Changing a minibinder against a Strongyloidea Ground-like domain-containing protein

The target is a Ground-like domain-containing protein from Strongyloidea.

Target sequence: MTTQAPLGDVPSTVVPEAEEKVVDITNLKLTDDPLCNSEDLRKLMLDNIDDNLNSSKRLIQLAAEAQFGGRFDVICANGDFSYVTNTELFCQETKGDISCYTYRQL

Starting binder sequence: NEEEEEEYLYKELTIYVYQSKDGKTFDVDIIALSGLQISILAPSLFSLIEILRHFSRKAKKVTIYVDFNPKIVKDRLNMSNVETYLIKQ

Computed backbone of the complex, before any changes:
Amino acid sequence: MTTQAPLGDVPSTVVPEAEEKVVDITNLKLTDDPLCNSEDLRKLMLDNIDDNLNSSKRLIQLAAEAQFGGRFDVICANGDFSYVTNTELFCQETKGDISCYTYRQL
Amino acid sequence: NEEEEEEYLYKELTIYVYQSKDGKTFDVDIIALSGLQISILAPSLFSLIEILRHFSRKAKKVTIYVDFNPKIVKDRLNMSNVETYLIKQ
């Protein structure tokens, strides 16, 4: 027996009401890894790093904004680099020879 | 024999900055003498300047080329090791 409750079942996301909703930090699953505090962001980055710096950074930025909302800095290099920021959502990952660091500015 | 000179991670950086058509975001390429290339998308001028400052303070000499008014970057960075120029067309 299935009953529809129209009030609770009306999708609030069916029409873009605000551009994107920034996922609040308390609704994110964060970890203590000093290089990457979000497994969701890690997976997103590893899925989007390819062997081209320009495509990698653009794909990561689009995917991160779509999944988390807000504005992201994306830094990718053909080698290791040092970058430190004070943000609540960040990840540094490497795939092949490409290293990227992504963090939410908000 | 000065130990402070070993603090530079980069001897020289050449940086290219391209502003988006709507003026809000910036595409950055950083090229080190070693062949290291760093490619950046910055979502705001504030983010751009913070990123440029981060790399510039780790370099002995920095040359920045922009496709917009170079005084915007020069004045906000205000760093003696940085020269900023317009990309020639």

All structures and effects described here come from computation, and none has been measured by experiment.

What is the predicted consequence for binding of proline in place of the binder's Gln37?

Result: Greatly reduced binding is predicted, so the starting design remains the running best. Gln37, in the binder's third strand, forms backbone hydrogen bonds with the target's Asn78, whereas the mutant cannot be placed reliably on the target. Proline lacks a backbone NH and restricts the chain's shape, which probably disrupts this pairing.

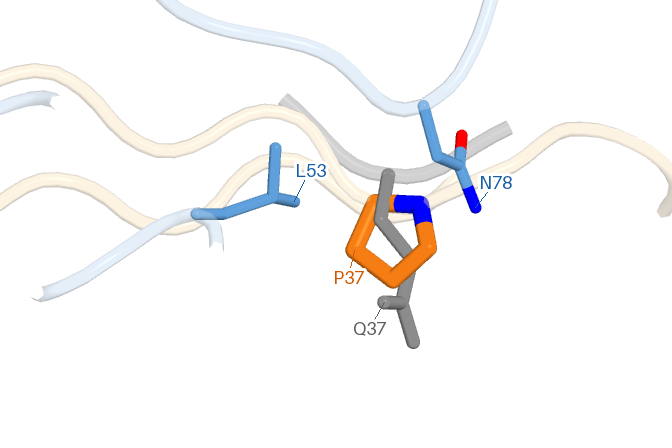
Proline in place of Gln37, overlaid on the earlier design's pose near the target's Leu53 and Asn78, with the old side chain gray, the new one orange and target residues blue. In every panel, a dashed line is a polar contact in that particular model; the text goes by what most predictions agree on, which may be fewer bonds.

What is the expected effect of alanine in place of Leu41, further along the same binder strand?

Result: It is expected to enhance binding, and this mutant becomes the running best. Leucine lies against the target's Lys57, Arg58 and Gln61 while its backbone pairs with Val74. Alanine keeps all but the Arg58 contact, and the binder's Ser39 stops resting against Lys57. These losses do not explain the gain, though leucine may fit awkwardly among such polar neighbours.

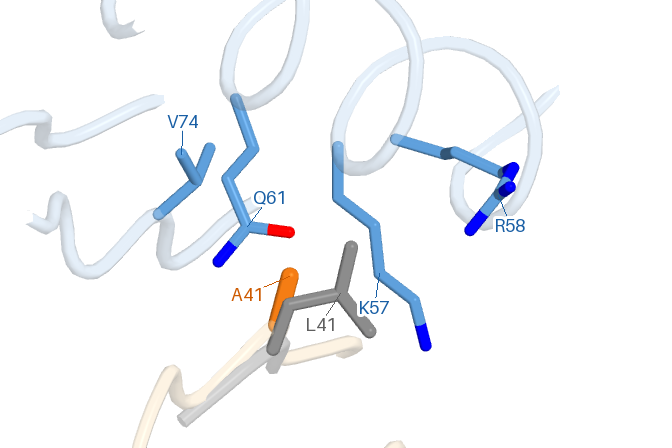
Alanine in place of Leu41, with the target's Lys57, Arg58, Gln61 and Val74.

Would you expect tryptophan in place of Phe55, in the binder's first helix, to loosen its hold?

Result: No, the predicted hold is about the same, and Phe55 stays. Phenylalanine touches the target's Tyr83, and the larger ring also reaches Ile75 and Phe81. Covering more of this hydrophobic patch brings no evident reward.

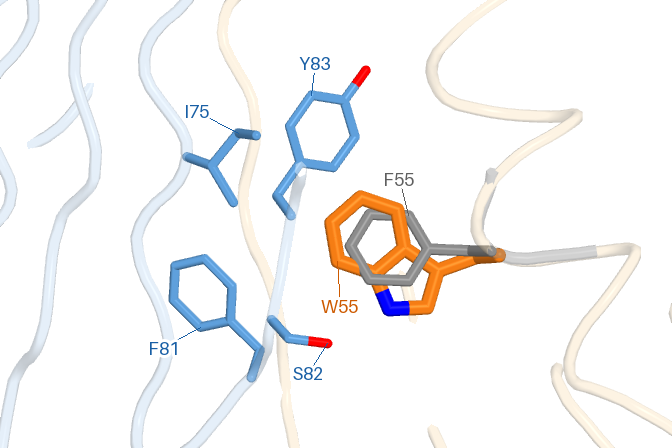
Tryptophan in place of Phe55, with the target's Ile75, Phe81, Ser82 and Tyr83.

In which direction, if any, does predicted binding move with glutamate in place of Asp27, in the binder's second strand?

Result: There is no clear computed shift, so Asp27 remains. Aspartate forms a salt bridge with the target's Lys57, and the longer glutamate bridges to Arg58 as well. Meanwhile the binder's Ile40 loses its backbone hydrogen bond to Lys57, which may cancel any benefit.

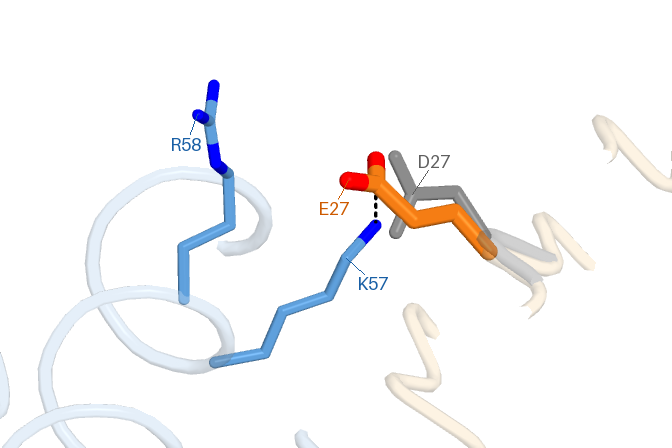
Glutamate in place of Asp27, with the target's Lys57 and Arg58.

With lysine in place of His54, in the binder's first helix, how does the mutant compare with the running best?

Result: It is predicted to bind comparably and is not carried forward. Histidine sits against the target's Tyr83 and hydrogen-bonds to the backbone of Ser82. Lysine keeps the Tyr83 contact and bonds to the backbone of Val84 instead, apparently an even exchange. The binder's Pro43 also gains a backbone hydrogen bond to the target's Arg71.

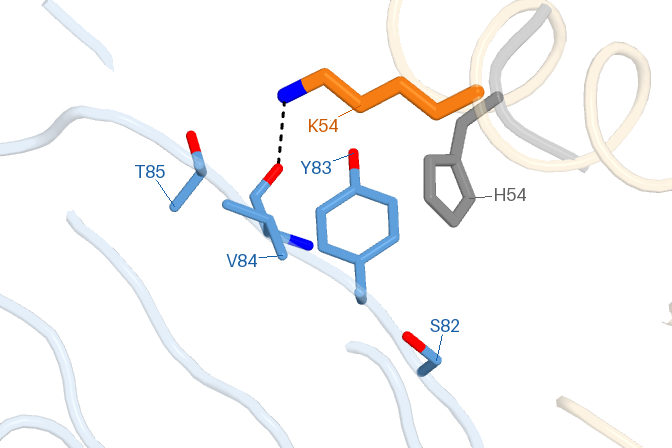
Lysine in place of His54, with the target's Ser82, Tyr83 and Val84.

Would you keep or drop a mutant with aspartate in place of the binder's Ala41?

Result: Drop it; predicted binding suffers badly. Aspartate retains alanine's contacts with the target's Lys57, Gln61 and Val74, and even adds a salt bridge to Lys57, so the contacts do not account for the decline. Possibly the charge is costly to shield from water, or aspartate's poor fit to strands unsettles the pairing.

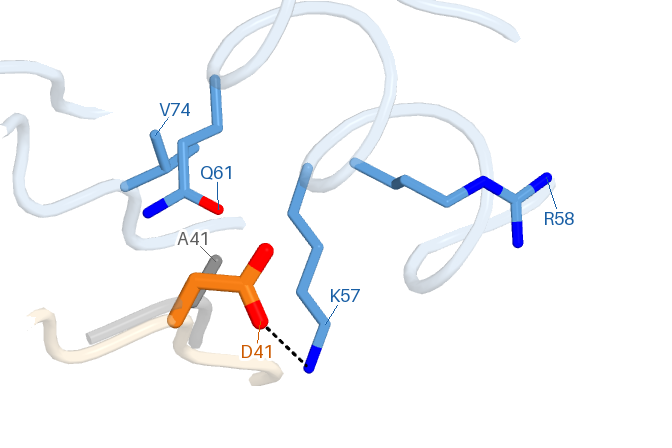
Aspartate in place of Ala41, with the target's Lys57, Arg58, Gln61 and Val74.

How would you summarise the predicted effect of proline in place of the binder's Ala41?

Result: Modelled binding is sharply reduced, and Ala41 stays. Alanine's backbone pairs with the target's Val74, but the proline mutant has no dependable bound arrangement. As at position 37, proline probably spoils the backbone bonding that joins binder to target.

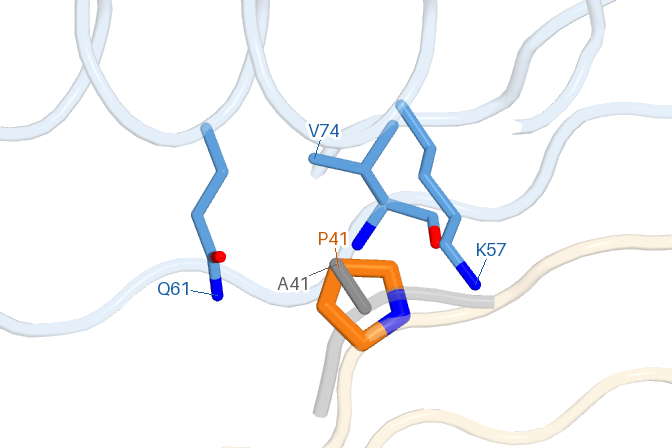
Proline in place of Ala41, with the target's Lys57, Gln61 and Val74.

In short, what should we expect from leucine in place of Ile51, in the binder's first helix?

Result: It is expected to have essentially no effect on binding, and Ile51 is retained. Isoleucine meets the target's Asp73 and Tyr83, while leucine meets Ile75 and Tyr83. Either hydrophobic shape seems adequate beside the tyrosine ring.

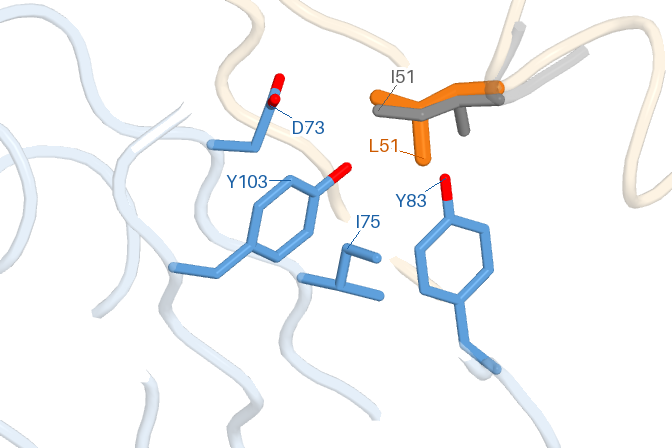
Leucine in place of Ile51, with the target's Asp73, Ile75, Tyr83 and Tyr103.

Would you expect leucine in place of the binder's His54 to loosen the hold?

Result: Yes, it is predicted to loosen, so His54 stays. Leucine still touches the target's Tyr83 but cannot replace histidine's hydrogen bond to the Ser82 backbone. Since lysine finds another backbone partner and is tolerated, a hydrogen bond to this target loop appears to matter.

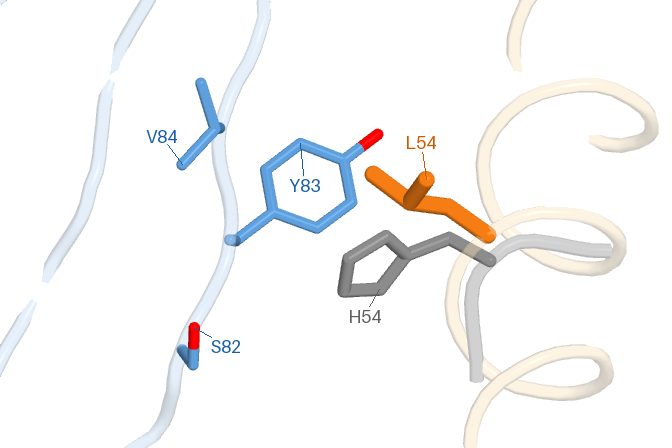
Leucine in place of His54, with the target's Ser82, Tyr83 and Val84.

Which way, if at all, does computed binding shift with valine in place of Ile40, in the binder's third strand?

Result: It shows no clear shift, and the running best stands. Both residues contact the target's Ile75 and hydrogen-bond through their backbone to Lys57. Isoleucine's extra carbon seems dispensable.

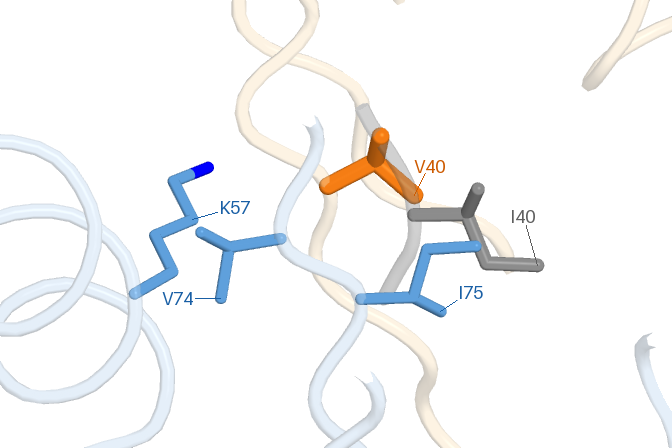
Valine in place of Ile40, with the target's Lys57, Val74 and Ile75.

How does a mutant with leucine in place of Lys11, in a binder loop, compare with the running best?

Result: It binds comparably in the prediction, and Lys11 is left alone. Neither residue makes lasting contact with the target, which probably explains why removing the charge matters so little.

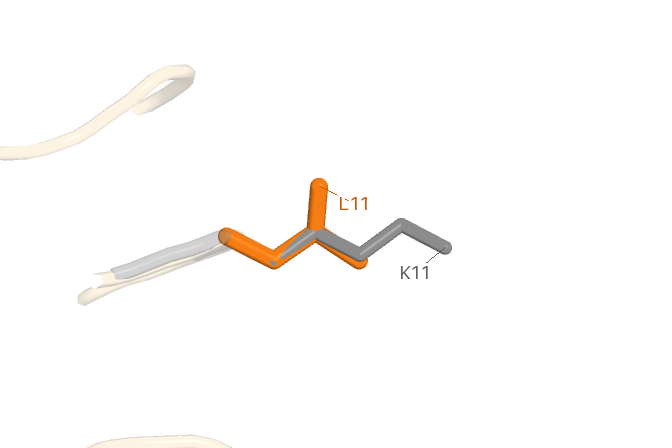
Leucine in place of Lys11, with the old binder overlaid on the new pose and no target residue near enough to draw.

Would you keep or drop histidine in place of the binder's Ala41?

Result: Either way; predicted binding hardly shifts, and alanine stays. Histidine preserves the contacts with the target's Lys57, Gln61 and Val74. Elsewhere, the binder's Pro43 reaches the target's Gln105, and Ile40 loses its bond to Lys57. A large residue evidently fits here, so small size alone cannot explain alanine's advantage over leucine.

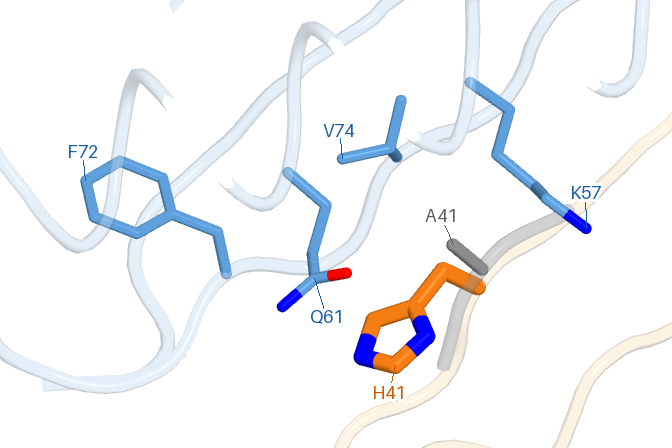
Histidine in place of Ala41, with the target's Lys57, Gln61, Phe72 and Val74.

What is the predicted consequence of serine in place of Pro43, in the loop after the binder's third strand?

Result: Enhanced binding is predicted, and this mutant, which also carries Ala41, becomes the running best. Proline rests against the target's Arg71, Phe72 and Asp73. Serine stays against Arg71, forms backbone hydrogen bonds to Arg71 and Asp73, and bonds to Asp73 through its side chain too. Its free NH and hydroxyl probably suit these charged neighbours better than proline's ring.

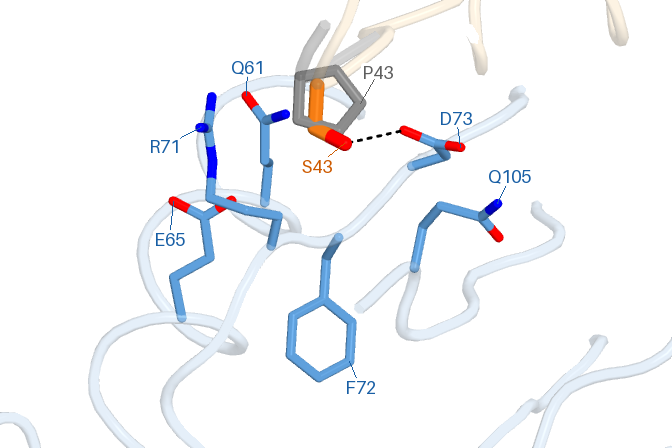
Serine in place of Pro43, with the target's Arg71, Phe72, Asp73 and Gln105.

What is the expected effect of phenylalanine in place of the binder's Gln37?

Result: No appreciable effect on binding is expected, so Gln37 remains. The backbone bonds to the target's Asn78 survive, the ring adds contact with Leu53, and the binder's Gly35 bonds to Asn78 as well. The additions seem to count for little beside the preserved pairing.

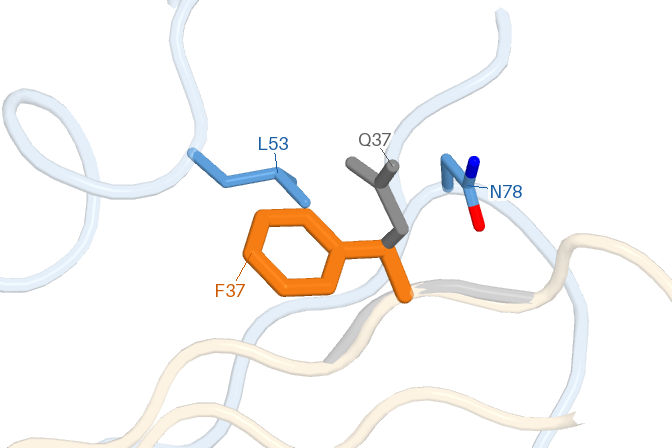
Phenylalanine in place of Gln37, with the target's Leu53 and Asn78.

Would you expect alanine in place of the binder's Ile40 to loosen the hold?

Result: No, the modelled hold is much the same, and Ile40 stays. Alanine keeps the backbone bond to the target's Lys57 and still touches Ile75. The binder's Ile51 trades Asp73 for Ile75, and Phe55 reaches Ile75 and Phe81, so these helix residues may compensate for the lost bulk.

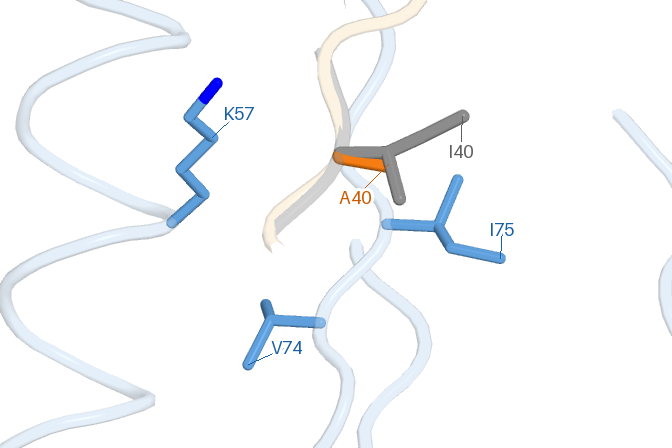
Alanine in place of Ile40, with the target's Lys57, Val74 and Ile75.

In which direction, if any, does predicted binding move with tyrosine in place of the binder's Asp27?

Result: It stays roughly level in the prediction, and Asp27 is retained. Tyrosine gives up the salt bridge and lies along the target's Lys57 and Arg58. The binder's Asp29 takes over the bridge to Lys57, and its Lys24 and Thr25 bond to Arg71. These gains may balance the losses, which include Ile40's bond to Lys57 and Phe55's contact with Tyr83.

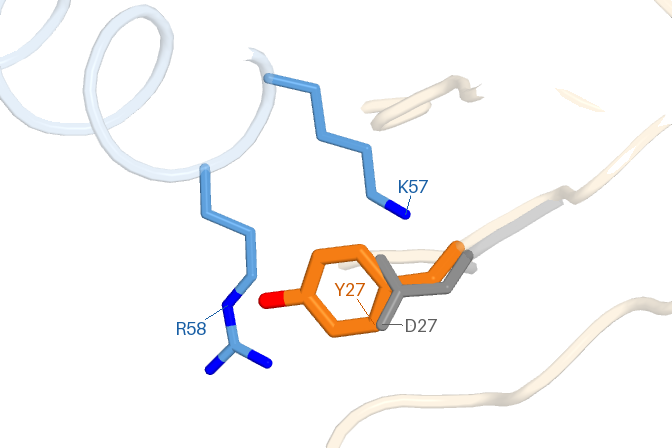
Tyrosine in place of Asp27, with the target's Lys57 and Arg58.

With glutamate in place of the binder's Gln37, how does the mutant compare with the running best?

Result: Computed binding is comparable, and the change is not adopted. Glutamate makes the same backbone bonds to the target's Asn78. With glutamine, phenylalanine and glutamate all tolerated, this position seems to work mainly through its backbone.

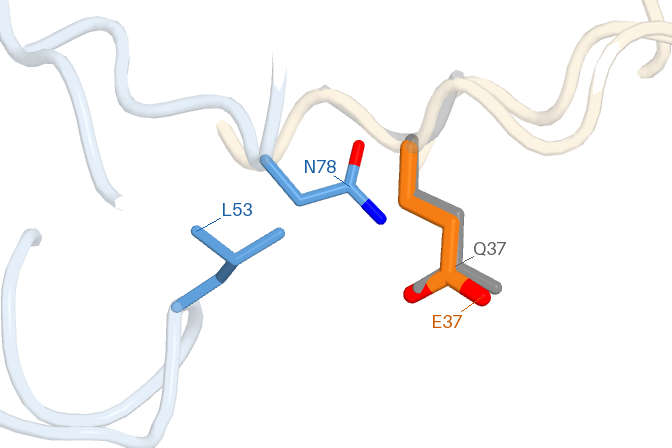
Glutamate in place of Gln37, with the target's Leu53 and Asn78.

Would you keep or drop histidine in place of Phe46, in the binder's first helix?

Result: Either way; expected binding is about the same, and Phe46 stays. Phenylalanine only grazes the target's Gln105, and histidine has no persistent target contact, so there is probably little to lose. Other contacts shuffle without net effect, with the binder's Phe55, for example, moving from the target's Tyr83 to Phe81.

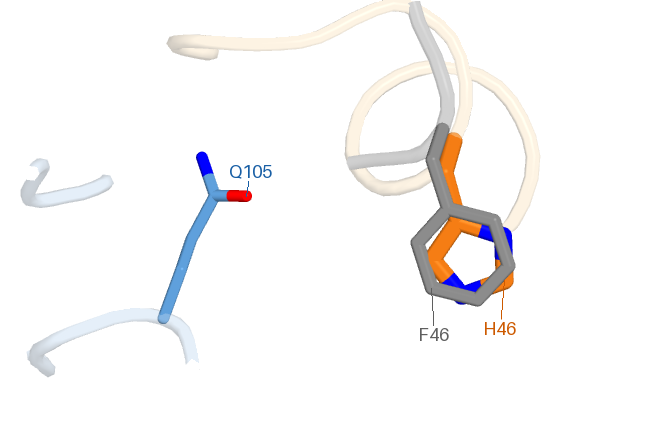
Histidine in place of Phe46, with the target's Gln105.

The best design overall has alanine in place of Leu41 and serine in place of Pro43. It is predicted to bind far better than the starting design, and its interface is modelled with confidence.

Final binder sequence: NEEEEEEYLYKELTIYVYQSKDGKTFDVDIIALSGLQISIAASSLFSLIEILRHFSRKAKKVTIYVDFNPKIVKDRLNMSNVETYLIKQ

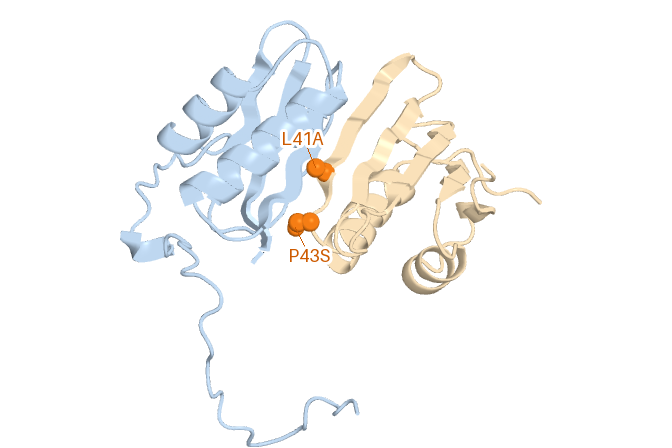
The whole final complex, with the target pale blue, the binder pale orange and the side chains that differ from the start as orange spheres.

For this target, the predictions favor a binder strand whose backbone pairs, at positions 37, 39 and 41, with the target's Asn78, Cys76 and Val74. Position 37 accepts varied side chains, position 40 accepts large or small aliphatic ones, and position 41 does best with alanine or histidine. The binder's Ser39 also hydrogen-bonds to the target's Asn54 and Lys57, though it is never varied.

Beyond the strand, they favor serine at binder position 43, bonding to the target's Arg71 and Asp73. Around the target's Tyr83, the models show hydrophobic binder residues at 51 and 55 and prefer a hydrogen-bond donor, such as histidine or lysine, at 54. The choices to avoid are proline at 37 or 41, aspartate at 41 and leucine at 54. Extra hydrophobic contact at 37 or 55, or an extra salt bridge from 27, brings no predicted gain.